The target is transcription elongation factor GreA from Mycoplasmatota.

Target sequence: MSKIQDKIYLAQETLDKYKAEYHELVNVKRKEVQQALKEARAQGDLSENAEYDAARDLQGVVEGRILELEAIIEKAEVISTNEARTSTKIGVGSTVKYEKIDSGEIKTVTIMGIHDSDPLNGKISNVSALALALSDGKIGQIVEVDAASKYSIKILDVEYK

Starting minibinder sequence: RRDERRARLRNFLMRIAREFIAIADADPQNPGFQEMKRELEEIYPKLERSQRRARRRQRARRRSGGGPSQ

Modelled complex:
Amino acid sequence: MSKIQDKIYLAQETLDKYKAEYHELVNVKRKEVQQALKEARAQGDLSENAEYDAARDLQGVVEGRILELEAIIEKAEVISTNEARTSTKIGVGSTVKYEKIDSGEIKTVTIMGIHDSDPLNGKISNVSALALALSDGKIGQIVEVDAASKYSIKILDVEYK
Amino acid sequence: RRDERRARLRNFLMRIAREFIAIADADPQNPGFQEMKRELEEIYPKLERSQRRARRRQRARRRSGGGPSQ
């Protein structure tokens, strides 16, 4: 099965923040942790040196985050809301109103990329079970959300913004 | 002084760990970040124990008539 090159959808502000974080890590934090490691080694007795152990662990965290940010920035696609404003297609950047069939409860969510997800504020990941079900449907359609406990929803409205 | 440098190093490492934990807390749905947070939270007890040992050594020196120096 061919592997689709996945894009990572980001708000512009989030991409700018990730680039700034990457720059800070490469130019500042990496050097600070390397210096901390040197200082800890200079204290001697590395076998019982908590500061050396912590510096080694932090070095791993810094290098791992750098690699992750490089991958995110390479795959990034900025969400454009201006050109999508008149669209009724359900996808990244859309805000969807729906009804849970079992309870009648009406909810509104905005589909974002995974890095802009904030479920407590109604921003769901585009790869979540709910977002996938919404993307397969149209206004007026009942779709099944394939979560751990399956449920049905009715799509009521779609807008961008 | 060696004790002061070590204390500064501990405080610096704790601060950096907190910064990365805050990054992980901003994205609680990412299992890699939650594993990172768990690793970082293990750093704090190690550094706290080191700090307590240093304070006990400092108190012992003061009781023997040699106050902390440098």

Every structure and binding effect described here is predicted by computation, not measured.

Would the R5H/L47V mutant be expected to bind more weakly than the starting design, or more strongly? More weakly, most likely. Binder L47, on helix 2, rests against target E51 and A54, while binder R5 has no lasting partner. The shorter valine may fall short of that patch, but the mutant cannot be placed reliably on the target, so the cause is uncertain. The starting sequence remains the working design.

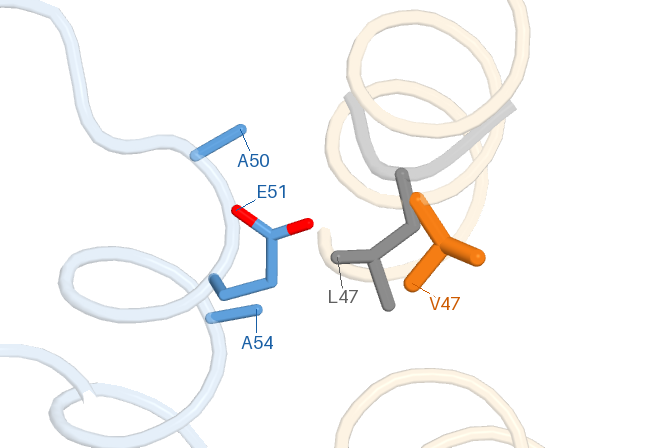
L47V beside target A50, E51 and A54, with the old side chain gray, the new one orange and target residues blue. Each close-up shows one of several predicted models, with close polar atoms joined by dashes; the discussion ignores those that don't recur across predictions.

If only predicted gains in binding count, does R5P/L9Y qualify? It does not; computed binding falls sharply. Binder L9, on helix 1, sits against target A36, A40 and E51. Tyrosine may be too bulky there, and proline tends to disrupt helices. With no dependable model of the complex, either or both could be responsible.

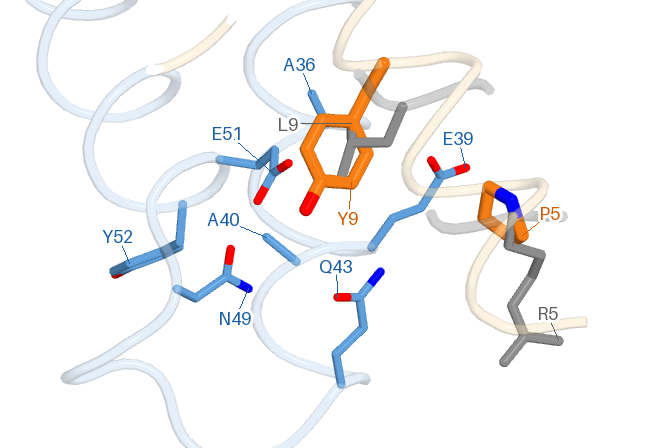
R5P/L9Y with target A36, E39, A40, Q43 and E51.

Does L9Y/L13W favor binding or disfavor it? It disfavors it, by prediction. Binder L13 lies one turn from L9 and meets target E51, A55 and L58. Two large aromatic rings probably crowd a surface that accommodates leucines, although the mutant's position is too uncertain to show this.

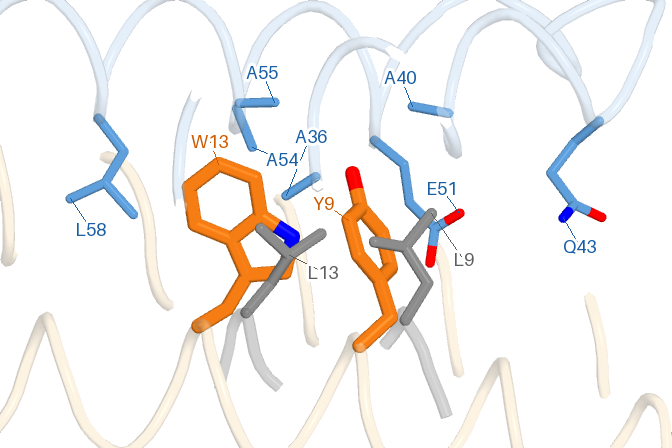
L9Y/L13W with target A36, A40, E51, A55 and L58.

What is the binding verdict on I23Y/L40I? Indifferent, with no real predicted change. Binder I23 only grazes target E21 and R65, whereas tyrosine settles against E21. Either side chain at binder position 40 meets target V61. Elsewhere, new salt bridges appear as other contacts disappear, perhaps an even exchange. Neither substitution is kept.

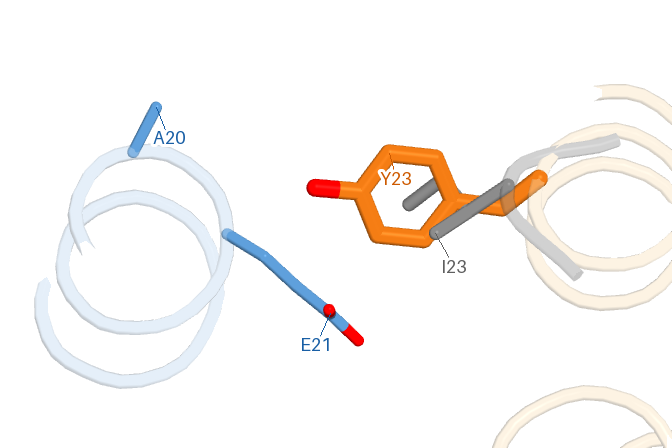
I23Y near target A20 and E21, with the old binder laid onto the new pose.

Does F20L represent an improvement in binding? Yes, a predicted improvement, and it becomes the working design. Binder F20 contacts target L25, V61, V62 and R65, while the smaller leucine contacts K29 and V62. Binder I16 shifts from target K29 to E32 and V33, and binder R15 gains a salt bridge to target E32. Removing the ring may let helix 1 seat more comfortably.

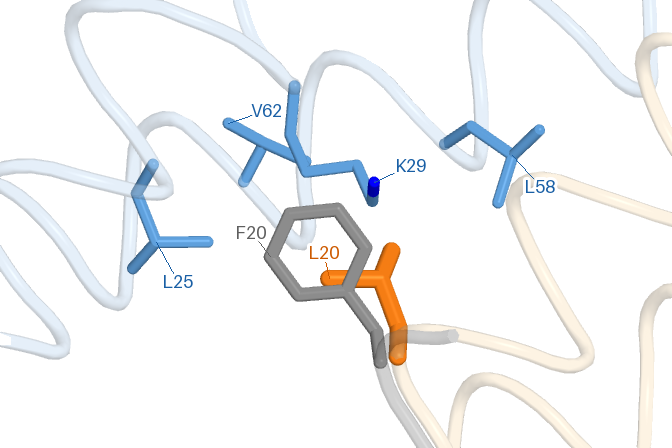
F20L among target L25, K29, L58 and V62, with the old binder laid onto the new pose.

Would G32S/F33V bind more weakly than the working design, or more strongly? More strongly, the prediction says, and both substitutions are carried forward. Binder G32 hardly reaches the target, but serine offers a hydroxyl that hydrogen-bonds to target E68. Binder F33 lies against target E21 and R65; valine only brushes R65, which now forms a salt bridge with binder D27. Either substitution could account for the gain.

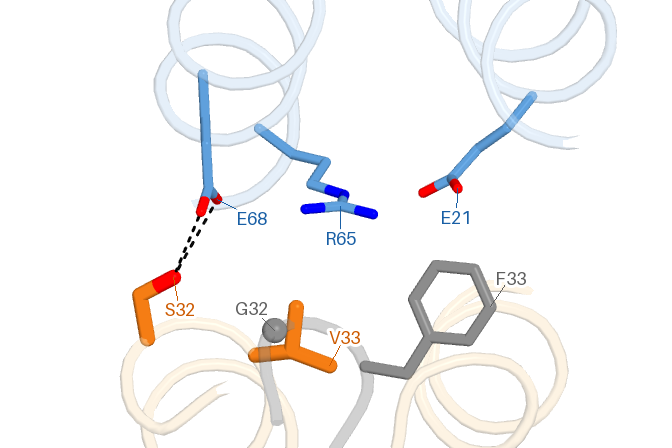
G32S/F33V with target E21, R65 and E68.

With room only for mutants that improve binding, does R6Q make the cut? It does not; predicted binding is flat. Binder R6 touches target Q43 and E51 and hydrogen-bonds to Q43. Glutamine stays against E51 and moves the hydrogen bond there, so a positive charge appears dispensable at this position.

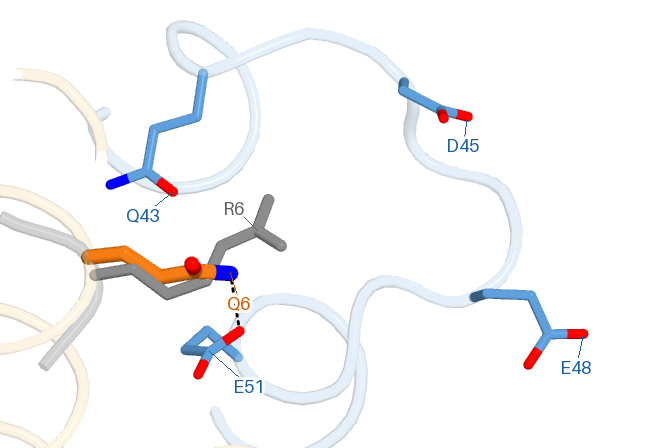
R6Q with target Q43, D45, E48 and E51.

Does R10K help predicted binding or hinder it? Neither, it seems. Lysine preserves the positive charge, the packing and the salt bridge with target E51. Binder S50 loses its hydrogen bond to the same glutamate at no evident cost, and the working design keeps R10.

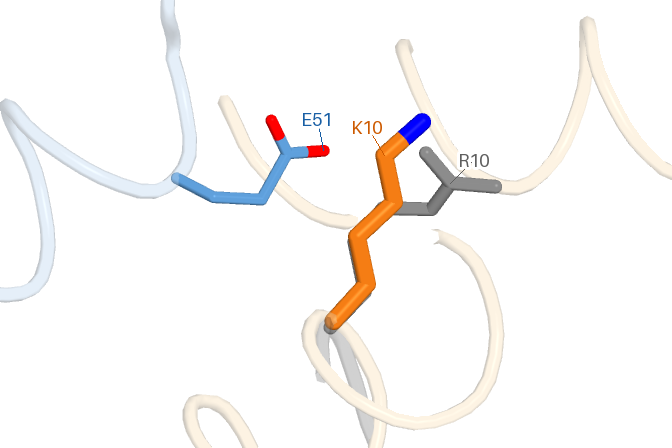
R10K beside target E51.

What is the verdict on L13E/I16T? Unfavorable, with weaker predicted binding. Binder L13 spans target A36, E51, A55 and L58, and binder I16 reaches target E32, V33 and L58. Each polar replacement retains only L58. Lost hydrophobic packing is the likely cause, and a glutamate near target E51 may add repulsion.

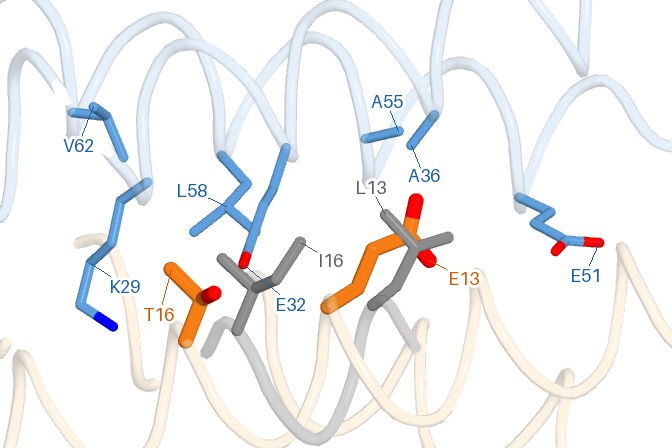
L13E/I16T with target E32, A36, E51, A55 and L58.

Is L13R/A26V an improvement in binding? No, it is a large predicted regression. Arginine brings a long, charged side chain to the mostly nonpolar site of binder L13. Binder A26, whose backbone hydrogen-bonds to target K17, becomes a residue less suited to helices. No trustworthy pose emerges, so these remain possible explanations.

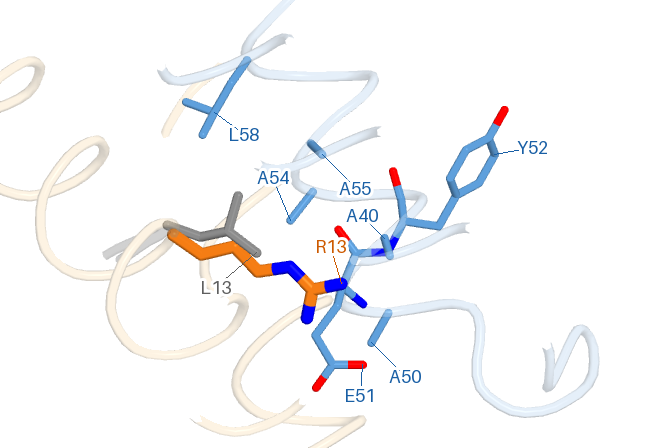
L13R laid onto the earlier design's pose, with target E51, A54, A55 and L58.

Should A17G/K46F bind more weakly or more strongly? More weakly, according to the computation. Binder K46 gives up a salt bridge with target D57, and phenylalanine lies on target A50, D53 and A54 instead. The bridge from binder D27 to target R65 also goes. Binder position 17 only skims target L58 either way, but glycine may loosen helix 1, so the lost charge pairs need not be the whole explanation.

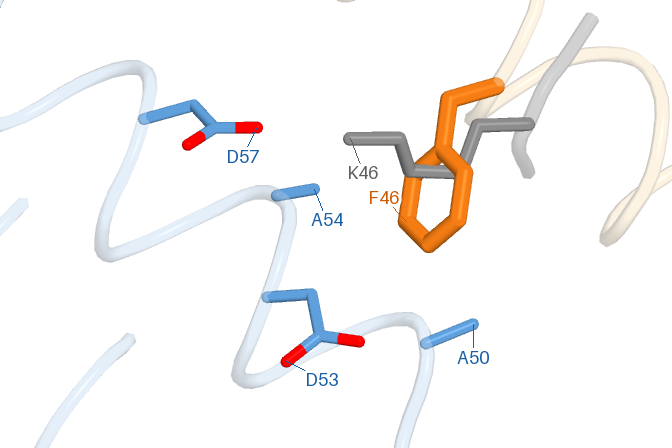
K46F with target A50, D53, A54 and D57.

If a mutant must improve binding to be kept, does L9F/R57E qualify? It does not; modelled binding drops steeply. Phenylalanine at binder position 9 keeps target A36, A40 and E51 and trades E39 for A55. Binder R6 loses its hydrogen bond to target Q43, and binder I16 leaves target V33, suggesting that the ring nudges helix 1. Binder position 57 has no stable contact before or after, though its charge reversal could matter near an acidic surface.

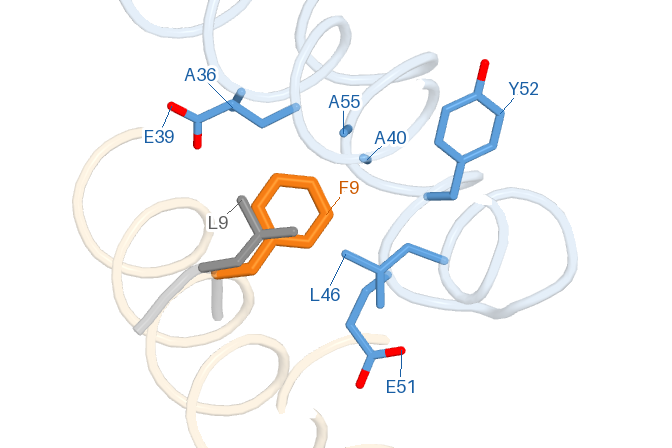
L9F with target A36, E39, A40, E51 and A55.

Does L13Y/R15Y favor binding or work against it? It works strongly against predicted binding. The mutant puts a bulky ring in the site of binder L13 and removes the charge with which binder R15 pairs with target E32. Either could hurt, and the modelled complex is too uncertain to tell them apart.

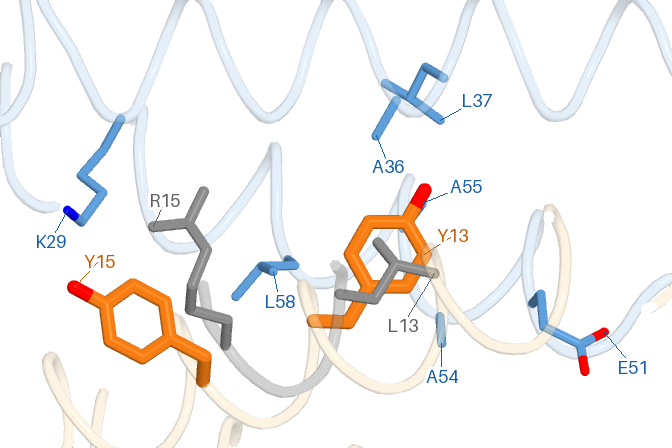
L13Y/R15Y with target K29, A36, E51, A55 and L58.

What is the binding verdict on L9F/L40N? Very unfavorable, with far weaker predicted binding. Binder F9 retains the leucine's partners and adds target Q43. Binder L40 packs against target V61, whereas the polar asparagine scarcely reaches V61 or L58, and binder D27 loses its bridge to target R65. Both mutants carrying L9F fare badly, which casts suspicion on the ring, but neither tests it alone.

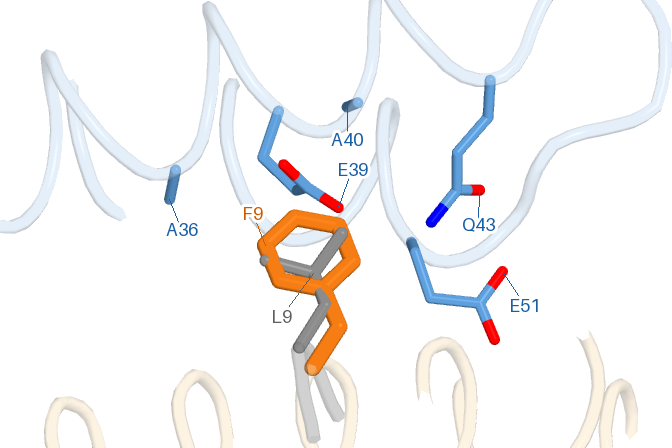
L9F with target A36, E39, A40, Q43 and E51.

Does R1S/D27T improve on the working design? Yes, predicted binding improves, and both substitutions are kept. In the binder's loop, D27 hydrogen-bonds to target Y18 and forms a salt bridge with R65; threonine instead hydrogen-bonds to target E21 and R65. Binder P28 now meets target Y18, and binder I23 reaches target K29. A neutral hydroxyl may suit this patch of mixed charge. Binder position 1 makes no persistent contact, although a contribution from R1S cannot be excluded.

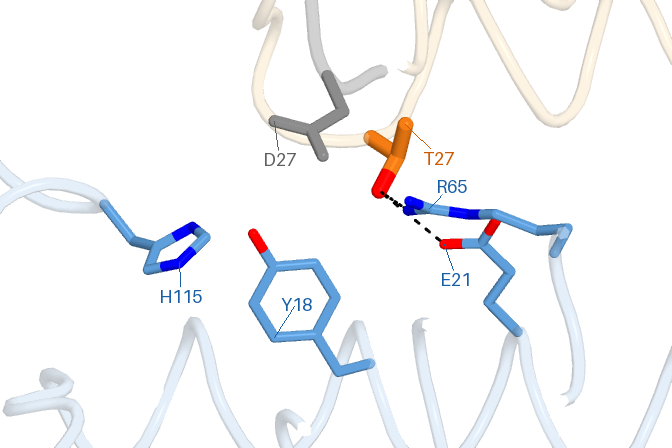
D27T with target Y18, E21, R65 and H115.

Would R6I/I23M weaken predicted binding or strengthen it? Probably neither; it is roughly equal. Isoleucine at binder position 6 still lies against target Q43 and E51, but cannot form arginine's salt bridge to E51. Methionine at binder position 23 keeps target E21 and exchanges K29 for E24 and L25. The effects may be small or may cancel, and the working design is unchanged.

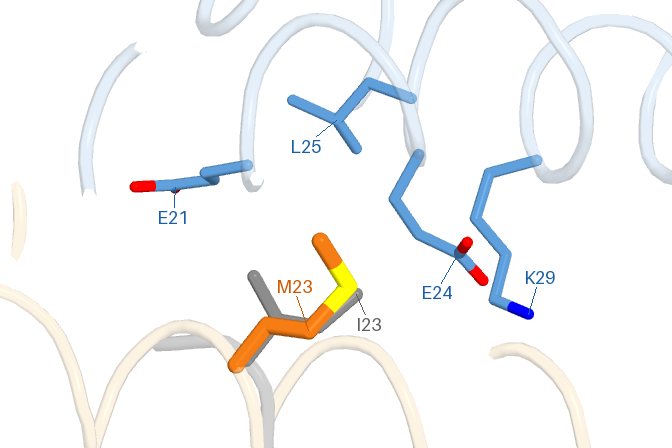
I23M with target E21, E24, L25 and K29.

If only stronger binders earn a place, does N30T/P45R earn one? It does; predicted binding goes up, and the pair joins the working design. Binder N30 makes glancing contact with target E68 and H115, and neither new residue has a steady partner. The contacts do not explain the gain. Replacing a proline within helix 2 might stabilize it, but P45R is not tested separately.

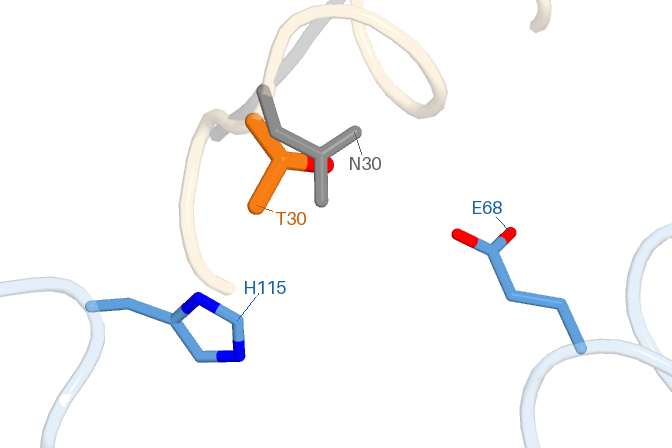
N30T with target E68 and H115.

Does T27G/S32G favor binding or disfavor it? Neither, as far as the prediction shows. The glycines remove the hydrogen bonds from binder T27 to target E21 and R65, and from binder S32 to target E68. The salt bridge from binder R15 to target E32 goes too. These links therefore seem dispensable, which cautions against crediting them with the earlier gains. T27 and S32 stay.

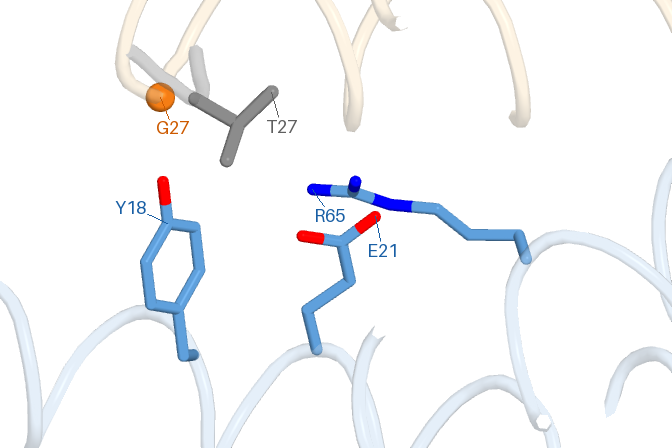
T27G with target Y18, E21 and R65.

What is the verdict on E19Q? Indifferent, with no real change in computed binding. Binder E19 forms a salt bridge with target K29 but also sits near the negative target E32. Glutamine hydrogen-bonds to K29 and avoids that repulsion, plausibly a balanced trade. The substitution is not adopted.

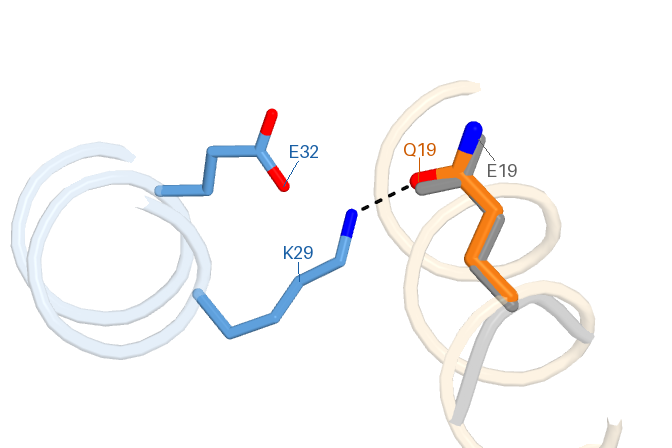
E19Q with target K29 and E32.

The best design overall carries R1S/F20L/D27T/N30T/G32S/F33V/P45R and is predicted to bind far better than the starting design.

Its sequence is: SRDERRARLRNFLMRIARELIAIADATPQTPSVQEMKRELEEIYRKLERSQRRARRRQRARRRSGGGPSQ

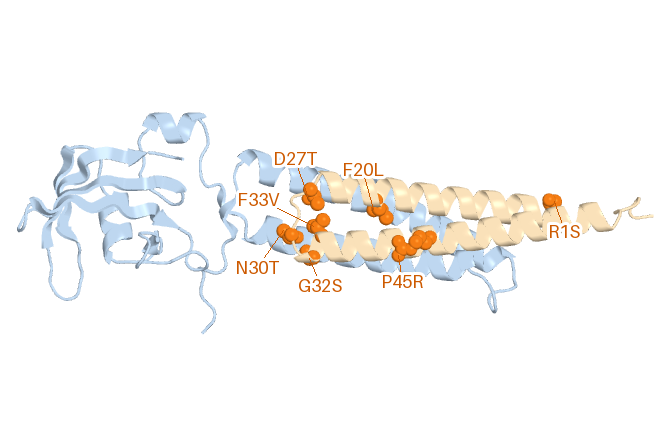
The final complex, with the target pale blue, the binder pale orange and side chains that differ from the start shown as orange spheres.

Against this target, the predictions favor a binder with medium-sized aliphatic side chains along one face of helix 1. Binder L9 and L13 cover the patch around target A36, A40, E51 and A55, binder I16 meets target V33 and L58, and binder L20 meets target K29 and V62. The clearest evidence is at position 20, where a single substitution shows leucine outperforming phenylalanine. On helix 2, binder M36, L40, I43 and L47 extend the hydrophobic face across target V61, L58 and A54.

The polar rim allows more freedom. Arginine or lysine at binder position 10 pairs with target E51, positions 6 and 19 accept glutamine, and the hydrogen bonds at 27 and 32 appear optional. The favored design also has valine at 33 and no proline at 45, though each arrives with a second substitution.

The predictions argue against aromatic rings at binder positions 9 and 13, charge at 13, and small polar residues at 16 and 40. They also suggest caution about putting proline or glycine into helix 1, shortening L47 or making K46 aromatic. All of these warnings come from paired substitutions, and they are firmest at positions 9 and 13, where every mutant that replaces a leucine is predicted to bind more weakly.